The target is a phage protein.

Target sequence: MYSESEVRELITGYYWRTNLIEDQVYEYDSTSTAQYGIESVMPKAQGGTGDKVLIRVMMNDKNNRQLKKLISETSFVDEHEHKVSNPKNYHLLQLLKRGEKVSTIERLLDISERNIYNRIKQIVKVYMEAQL

Starting binder sequence: SASEAFRKFLRLMRQIAERAKDPEIFPLMADLIKSAFRKMLEFAGDDLDFPRAALIVARKAADRAKPEMKEEEEQLYEELKEIYKEFKEAREQ

The two are predicted to dock like this:
């Protein structure tokens, strides 16, 4: 059971969570993994073989717990979204899930920032009732 | 296993992003992706984390799809959602 503030954060933080999920499930593969920008051109410091194995074991255990949490949190948003019956609120929810900025949402839906905030409250209420 | 099906799903999803332009290749890859997803569900037991993560991956791929492939990748995501829904409904009976 999520509190009202937790539900709001799961909705507004959905985009970030999906990015982290994708990053973790496409874990680094020595043959296909590429890091762009400054990291891709910098020399990499590497420890001995034992250090690599220990780091992977620690990262896998931590990543598994974090990954399960992220999946549960994003699935909560996805599994109840159909209960948001107001069409504009449903559209707002989809824009939030895509990580659109407030200014973009204002333009796309032709509503004020205050109206966005009030509609988020309405969406949160739907989710609070859905989890019961 | 569900993890083996998930790894195959991820590999196919990566390849589809690179090869989505070919209208003859995409339907074949989409069929393989759906097949891997169905196996994921078959082997999931009580823990649906792999199928749920697969849906997230498919959504992210559709969100970033090139305009010429947007409709096809969105349709794939919607079909995966329908497969998931049908599976859950079948288990509830």
């Amino acid at each position: 059971m999520y509190s009202e503030s937790e539900v709001r954060e799961l909705i507004t933080g959905y985009y970030w969570r999906t990015n982290l999920i994708e990053d973790q499930v496409y874990e680094y593969d020595s043959t296909s993994t590429a890091q762009y920008g400054i990291e891709s051109v910098m020399p990499k410091a590497q420890g001995g073989t034992g250090d690599k194995v220990l780091i992977r074991v620690m990262m896998n255990d931590k990543n598994n717990r974090q990954l399960k949490k992220l999946i549960s949190e994003t699935s909560f948003v996805d599994e109840h979204e159909h209960k948001v019956s107001n069409p504009k609120n449903y559209h707002l929810l989809q824009l939030l899930k895509r990580g659109e900025k407030v200014s973009t949402i204002e333009r796309l839906l032709d509503i004020s920032e205050r109206n966005i905030y009030n509609r988020i409250k309405q969406i949160v209420k739907v989710y609070m009732e859905a989890q019961l | 296993s569900a993890s083996e099906a998930f790894r195959k799903f991820l590999r196919l999803m990566r390849q589809i992003a690179e090869r989505a332009k070919d209208p003859e290749i995409f339907p074949l890859m989409a069929d393989l992706i759906k097949s891997a997803f169905r196996k994921m569900l078959e082997f999931a037991g009580d823990d649906l984390d792999f199928p749920r993560a697969a849906l997230i991956v498919a959504r992210k791929a559709a969100d970033r799809a090139k305009p010429e492939m947007k409709e096809e990748e969105e349709q794939l995501y919607e079909e995966l959602k329908e497969i998931y829904k049908e599976f859950k409904e079948a288990r509830e009976q």

All structures and binding changes described here are computational predictions, and none was measured at the bench.

The first candidate changes binder arginine 14 to lysine, which is predicted to be tolerated. Either side chain packs against target Tyr26 from helix 1, so the long stalk they share seems sufficient here. The starting design remains the current lead.

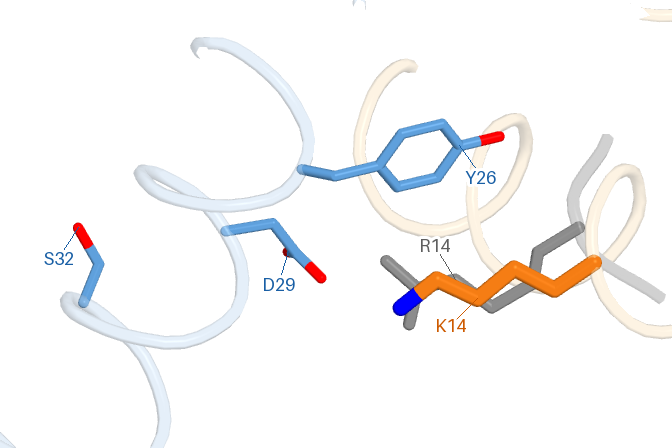
Arginine 14 to lysine near target Tyr26, Asp29 and Ser32, with the old side chain gray, the new one orange and target residues blue. Throughout, dashed lines are the polar contacts of just the one model drawn; the text counts only contacts that most of the models share.

Editing leucine 10 to valine, valine 57 to tyrosine and arginine 59 to methionine together is predicted to be damaging. The binder shifts, and its position 10 leaves target Val25 and Tyr26 for Asp51. In helix 3, the bulky Tyr57 only grazes target Tyr26, while Met59 rests against target Tyr14 and Arg98. Binder Phe6 and Ala53 also lose their hold on target Val25 and Ile71. Disrupted hydrophobic packing is a plausible cause, though no single edit can be blamed.

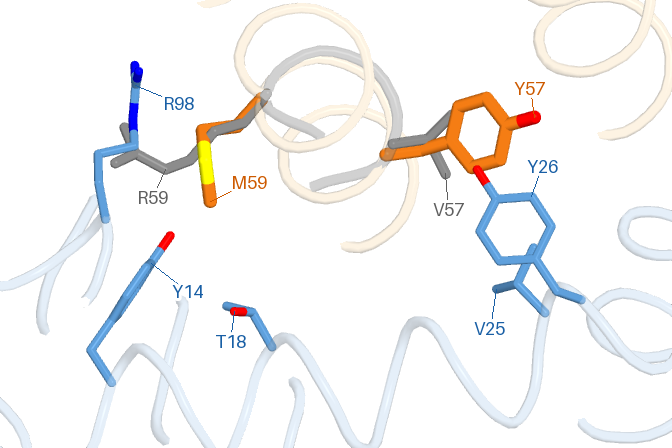
Arginine 59 to methionine and valine 57 to tyrosine near target Tyr14, Thr18, Val25, Tyr26 and Arg98, with the old binder laid onto the new pose.

Arginine 14 to glutamate is tolerated in the prediction. Binder Glu14 still packs on target Tyr26 despite the reversed charge, suggesting that this contact depends little on charge. The current lead is unchanged.

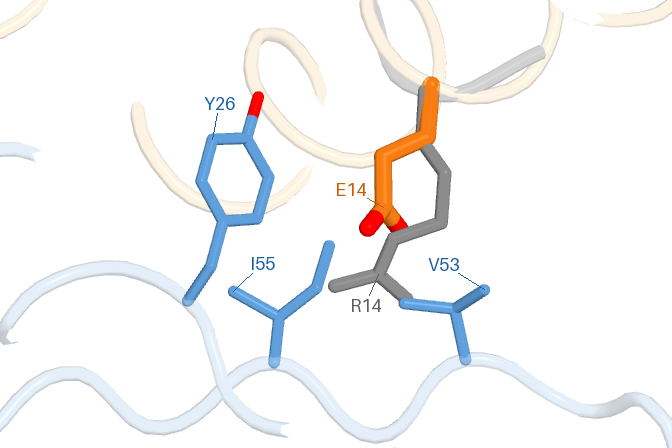
Arginine 14 to glutamate near target Tyr26, Val53 and Ile55, with the old binder laid onto the new pose.

The next candidate combines phenylalanine 6 to threonine, aspartate 49 to methionine and arginine 59 to glutamate, and the set is predicted to be tolerated. Binder Arg59 sat near the like charges of target Lys97 and Arg98; Glu59 instead forms a salt bridge with Lys97 and a hydrogen bond to target Tyr14, although it lies near target Asp78. Binder Met49 trades a salt bridge with target Lys68 for packing on Leu67 and Lys68, and Thr6 gives up target Val25. The pose shifts and the salt bridges to target Glu79 disappear. Gains and losses may cancel, and the edits are not kept.

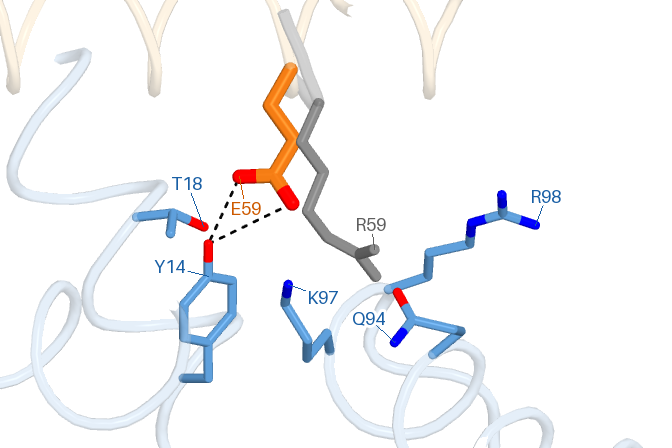
Arginine 59 to glutamate near target Tyr14, Thr18, Gln94, Lys97 and Arg98.

Arginine 14 to tyrosine, valine 57 to serine and arginine 64 to serine are together predicted to be severely damaging. The binder can no longer be placed reliably. In the current lead, Arg14 and Val57 pack on target Tyr26 and Arg64 pairs with target Glu22. Small, polar serines would supply neither the hydrophobic surface nor the charge, but the edits' separate effects are unknown.

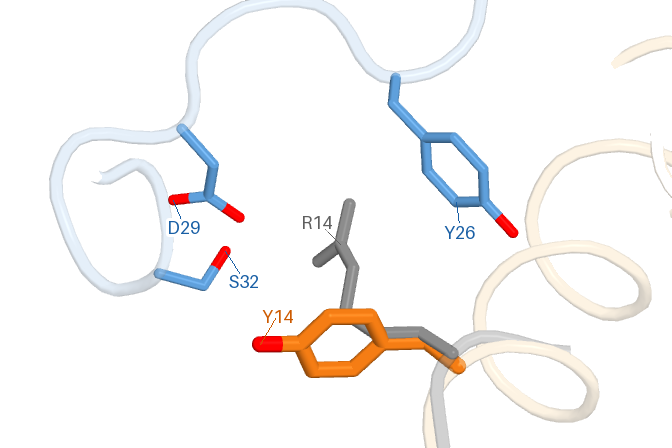
Arginine 14 to tyrosine near target Tyr26, Asp29 and Ser32, with the variant laid onto the earlier design's pose.

With arginine 52 to leucine, the prediction is again of a tolerated edit. Leucine keeps this helix 3 position packed on target Ile71, while the salt bridges to target Glu79 from both position 52 and binder Lys88 are lost. Covering Ile71 may matter more here than pairing charges. The current lead keeps its arginine.

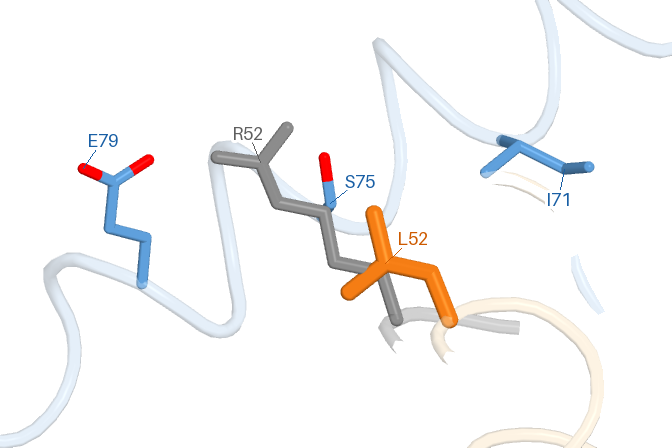
Arginine 52 to leucine near target Ile71, Ser75 and Glu79.

Valine 57 to leucine is predicted to be advantageous. Valine touched only target Tyr26, whereas the longer leucine also reaches target Glu22. As the pose adjusts, binder Arg52 packs on target Ser75 and binder Arg59 hydrogen-bonds to target Gln94. A modest increase in nonpolar reach appears to seat helix 3 better, which the much larger tyrosine did not achieve in its combination. This candidate becomes the current lead.

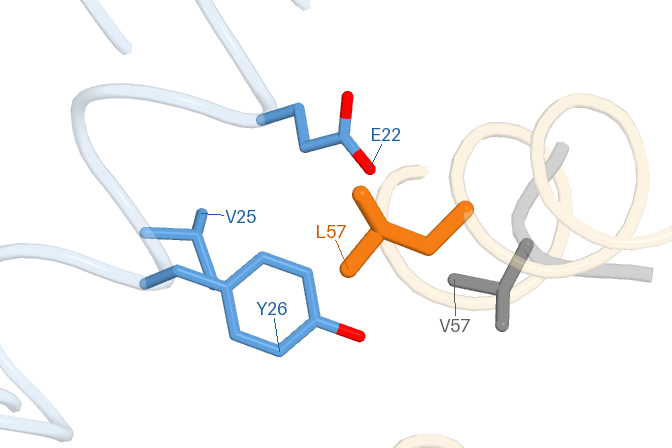
Valine 57 to leucine near target Glu22, Val25 and Tyr26.

Alanine 53 to leucine, lysine 60 to arginine and lysine 85 to phenylalanine are jointly predicted to be advantageous. Binder Leu53 spans target Val25 and Ile71, where alanine reached only Ile71. Binder Arg60 preserves lysine's hydrogen bonds to target Thr18 and Asn19 and turns simple packing on Glu22 into a salt bridge. In helix 4, Phe85 lies against target Glu79 and His82, where lysine had no lasting contact. The pose moves, taking binder Phe6 and Leu10 off target Val25 and Leu57 off Glu22. Any of the edits could contribute, and all pass into the current lead.

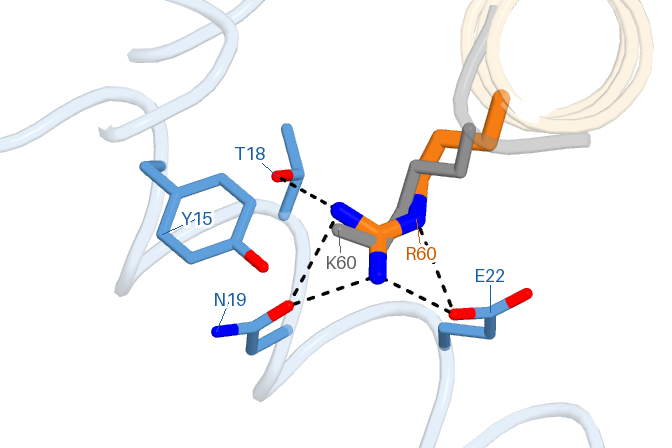
Lysine 60 to arginine near target Tyr15, Thr18, Asn19 and Glu22.

For arginine 60 to glutamate, the predicted result is severely damaging. No dependable binding arrangement emerges. The arginine engaged target Thr18, Asn19 and Glu22, and a shorter, negative side chain would probably lose those bonds while being repelled by Glu22. The edit is dropped.

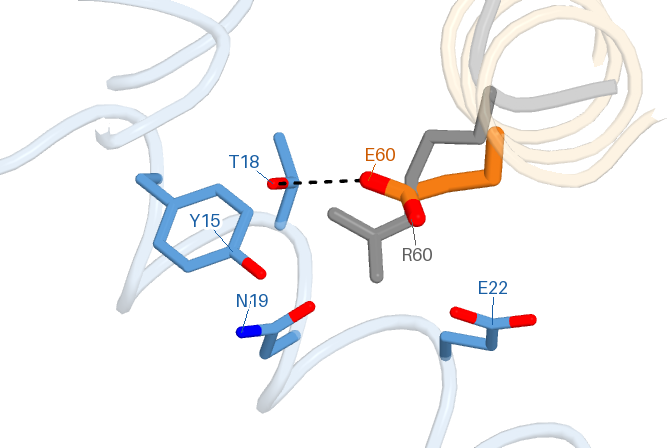
Arginine 60 to glutamate near target Tyr15, Thr18, Asn19 and Glu22.

Aspartate 47 to lysine is damaging in the prediction. This binder loop residue formed a salt bridge with target Lys68, and the lysine finds no steady partner. Neighboring binder Asp49 loses its bridge to Lys68 too, suggesting that a positive charge unsettles the whole acidic patch. Asp47 stays.

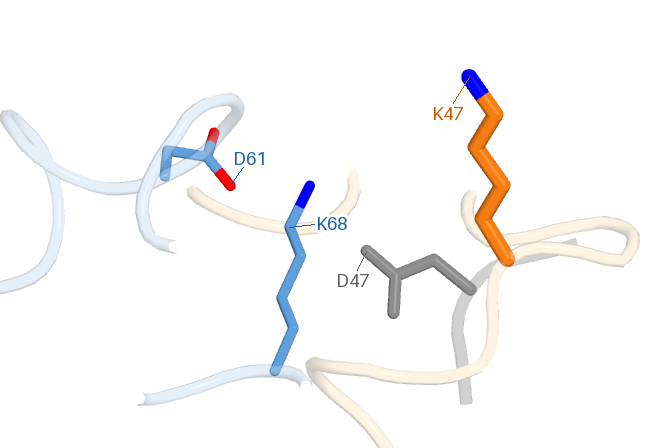
Aspartate 47 to lysine near target Asp61 and Lys68.

A candidate carrying arginine 14 to glutamine, arginine 59 to lysine, tyrosine 84 to tryptophan and phenylalanine 85 to glutamate is predicted to be strongly damaging. Binder position 14 has no steady contact before or after. Binder Lys59 keeps the hydrogen bond to target Gln94 but stops packing on Lys97. In helix 4, Trp84 hardly reaches target Glu79, which tyrosine both hydrogen-bonded and packed against, and Glu85 loses phenylalanine's contacts with target Glu79 and His82. The loosened helix 4 may explain part of the loss.

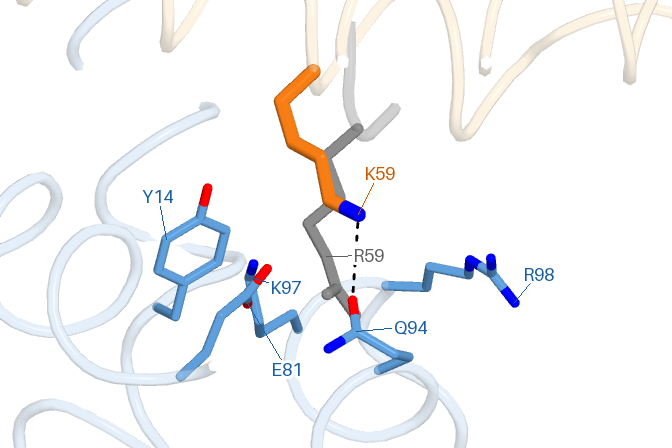
Arginine 59 to lysine near target Tyr14, Glu81, Gln94, Lys97 and Arg98.

Arginine 52 to glutamine is predicted to be heavily damaging. The pose shifts, and binder Gln52 still touches target Ser75, but its link to Glu79 becomes a hydrogen bond and its packing on Ile71 is gone. Leucine, tolerated in an earlier background, also lacked the salt bridge yet kept Ile71. That points to the lost packing as the likelier cause.

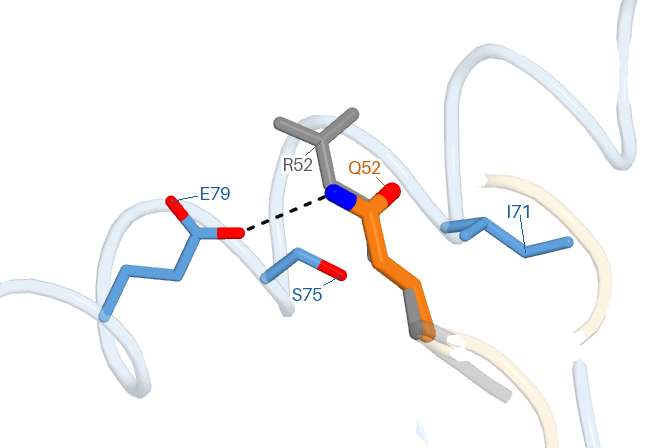
Arginine 52 to glutamine near target Ile71, Ser75 and Glu79.

Changing arginine 7 to alanine, arginine 59 to lysine and aspartate 63 to asparagine yields a combination predicted to be strongly damaging. Binder position 7 loses only a glancing contact with target Val57. Binder Asn63 still packs on target Arg98 but, being neutral, cannot keep the salt bridge, and Lys59 again comes off target Lys97. A weaker grip on this basic patch is a reasonable inference. Lys59 appears in two poor candidates, though never alone.

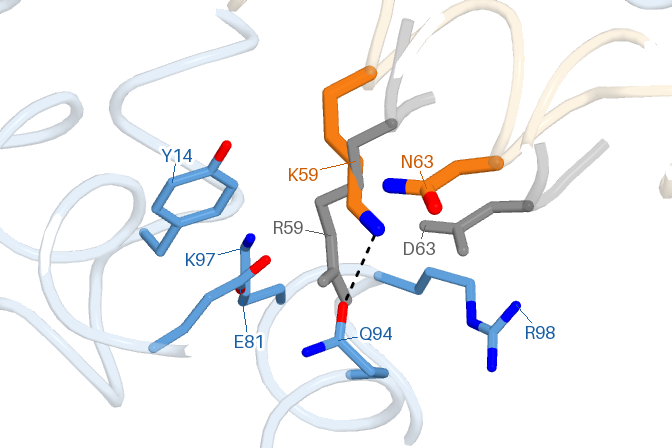
Arginine 59 to lysine and aspartate 63 to asparagine near target Tyr14, Glu81, Gln94, Lys97 and Arg98.

Arginine 14 to asparagine, tyrosine 84 to arginine and phenylalanine 85 to tyrosine are, as a group, predicted to be damaging. Binder Asn14 just brushes target Tyr26. Binder Arg84 replaces tyrosine's hydrogen bond and packing with a salt bridge to target Glu79, while Tyr85 fails to hold target Glu79 and His82. The binder shifts, and its Asp47 parts from target Lys68. The new charge pair apparently does not make up for these losses.

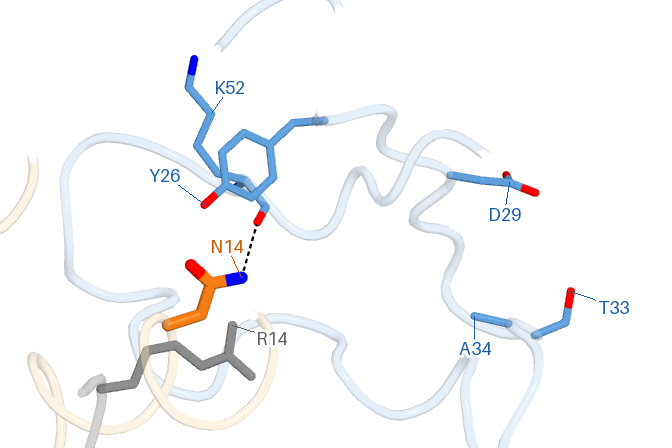
Arginine 14 to asparagine near target Tyr26, Asp29, Thr33, Ala34 and Lys52.

The prediction finds lysine 81 to arginine tolerated. This helix 4 residue exchanges a salt bridge with target Glu81 for hydrogen bonds to target His82 and the backbone of Asp78. The trade looks about even, and the current lead stands.

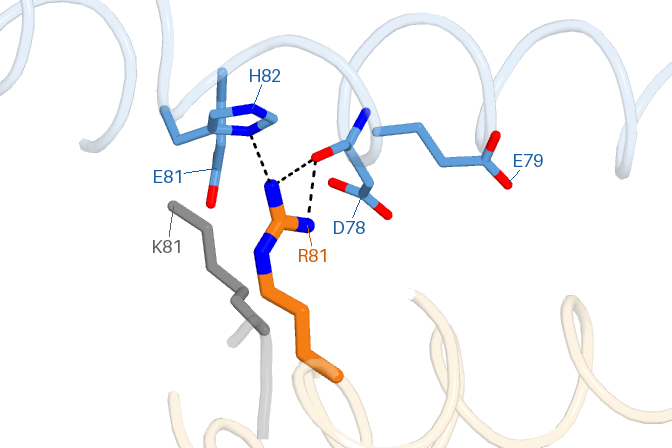
Lysine 81 to arginine near target Asp78, Glu79, Glu81 and His82.

Arginine 11 to glutamate, leucine 28 to glutamate, isoleucine 33 to valine and lysine 81 to arginine are together predicted to be advantageous. Binder positions 11, 28 and 33, in helices 1 and 2, make no steady target contact before or after. Binder Arg81 repeats the exchange that was neutral alone, and binder Arg59 now pairs with target Glu81. Binder Ile56 moves from target Thr18 to Thr74, as it did with Arg81 alone. The contacts do not clearly explain the gain, and all four edits enter the current lead.

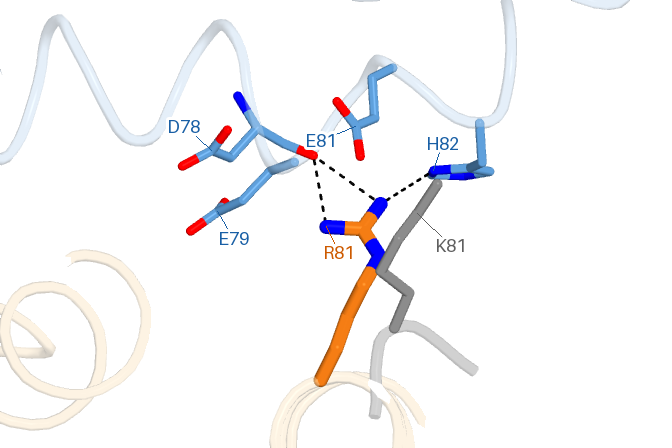
Lysine 81 to arginine near target Asp78, Glu79, Glu81 and His82.

That candidate is the best overall, with a confidently modelled interface and a far better predicted outcome than the start. It carries Glu11, Glu28, Val33, Leu53, Leu57, Arg60, Arg81 and Phe85.

Final binder sequence: SASEAFRKFLELMRQIAERAKDPEIFPEMADLVKSAFRKMLEFAGDDLDFPRLALILARRAADRAKPEMKEEEEQLYEELREIYFEFKEAREQ

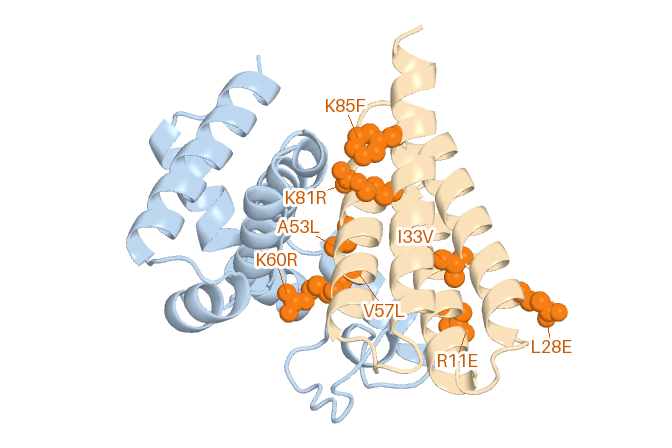
The whole final complex, with the target pale blue, the binder pale orange and side chains that differ from the start shown as orange spheres.

Against this target, the predictions favor an interface centered on binder helix 3. Leu53 and Ile56 provide nonpolar cover for target Ile21, Val25 and Ile71, position 52 needs a side chain that packs on Ile71, and leucine is preferred to valine at 57. Position 60 suits a long, positive hydrogen-bond donor facing target Thr18, Asn19 and Glu22, with binder Arg64 also pairing with Glu22. Binder Asp47 complements target Lys68, and binder Tyr84 and Phe85 lie against target Glu79. The final model also packs helix 1 against target Ile38 and Met42, a patch whose value no candidate isolates. Binder position 14 accepts either charge.

The predictions argue against glutamate at 60, lysine at 47 and glutamine at 52. With less certainty, since these edits came in groups, they also discourage serines at 57 and 64, lysine at 59, removing the charge at 63 and replacing the aromatic pair at 84 and 85.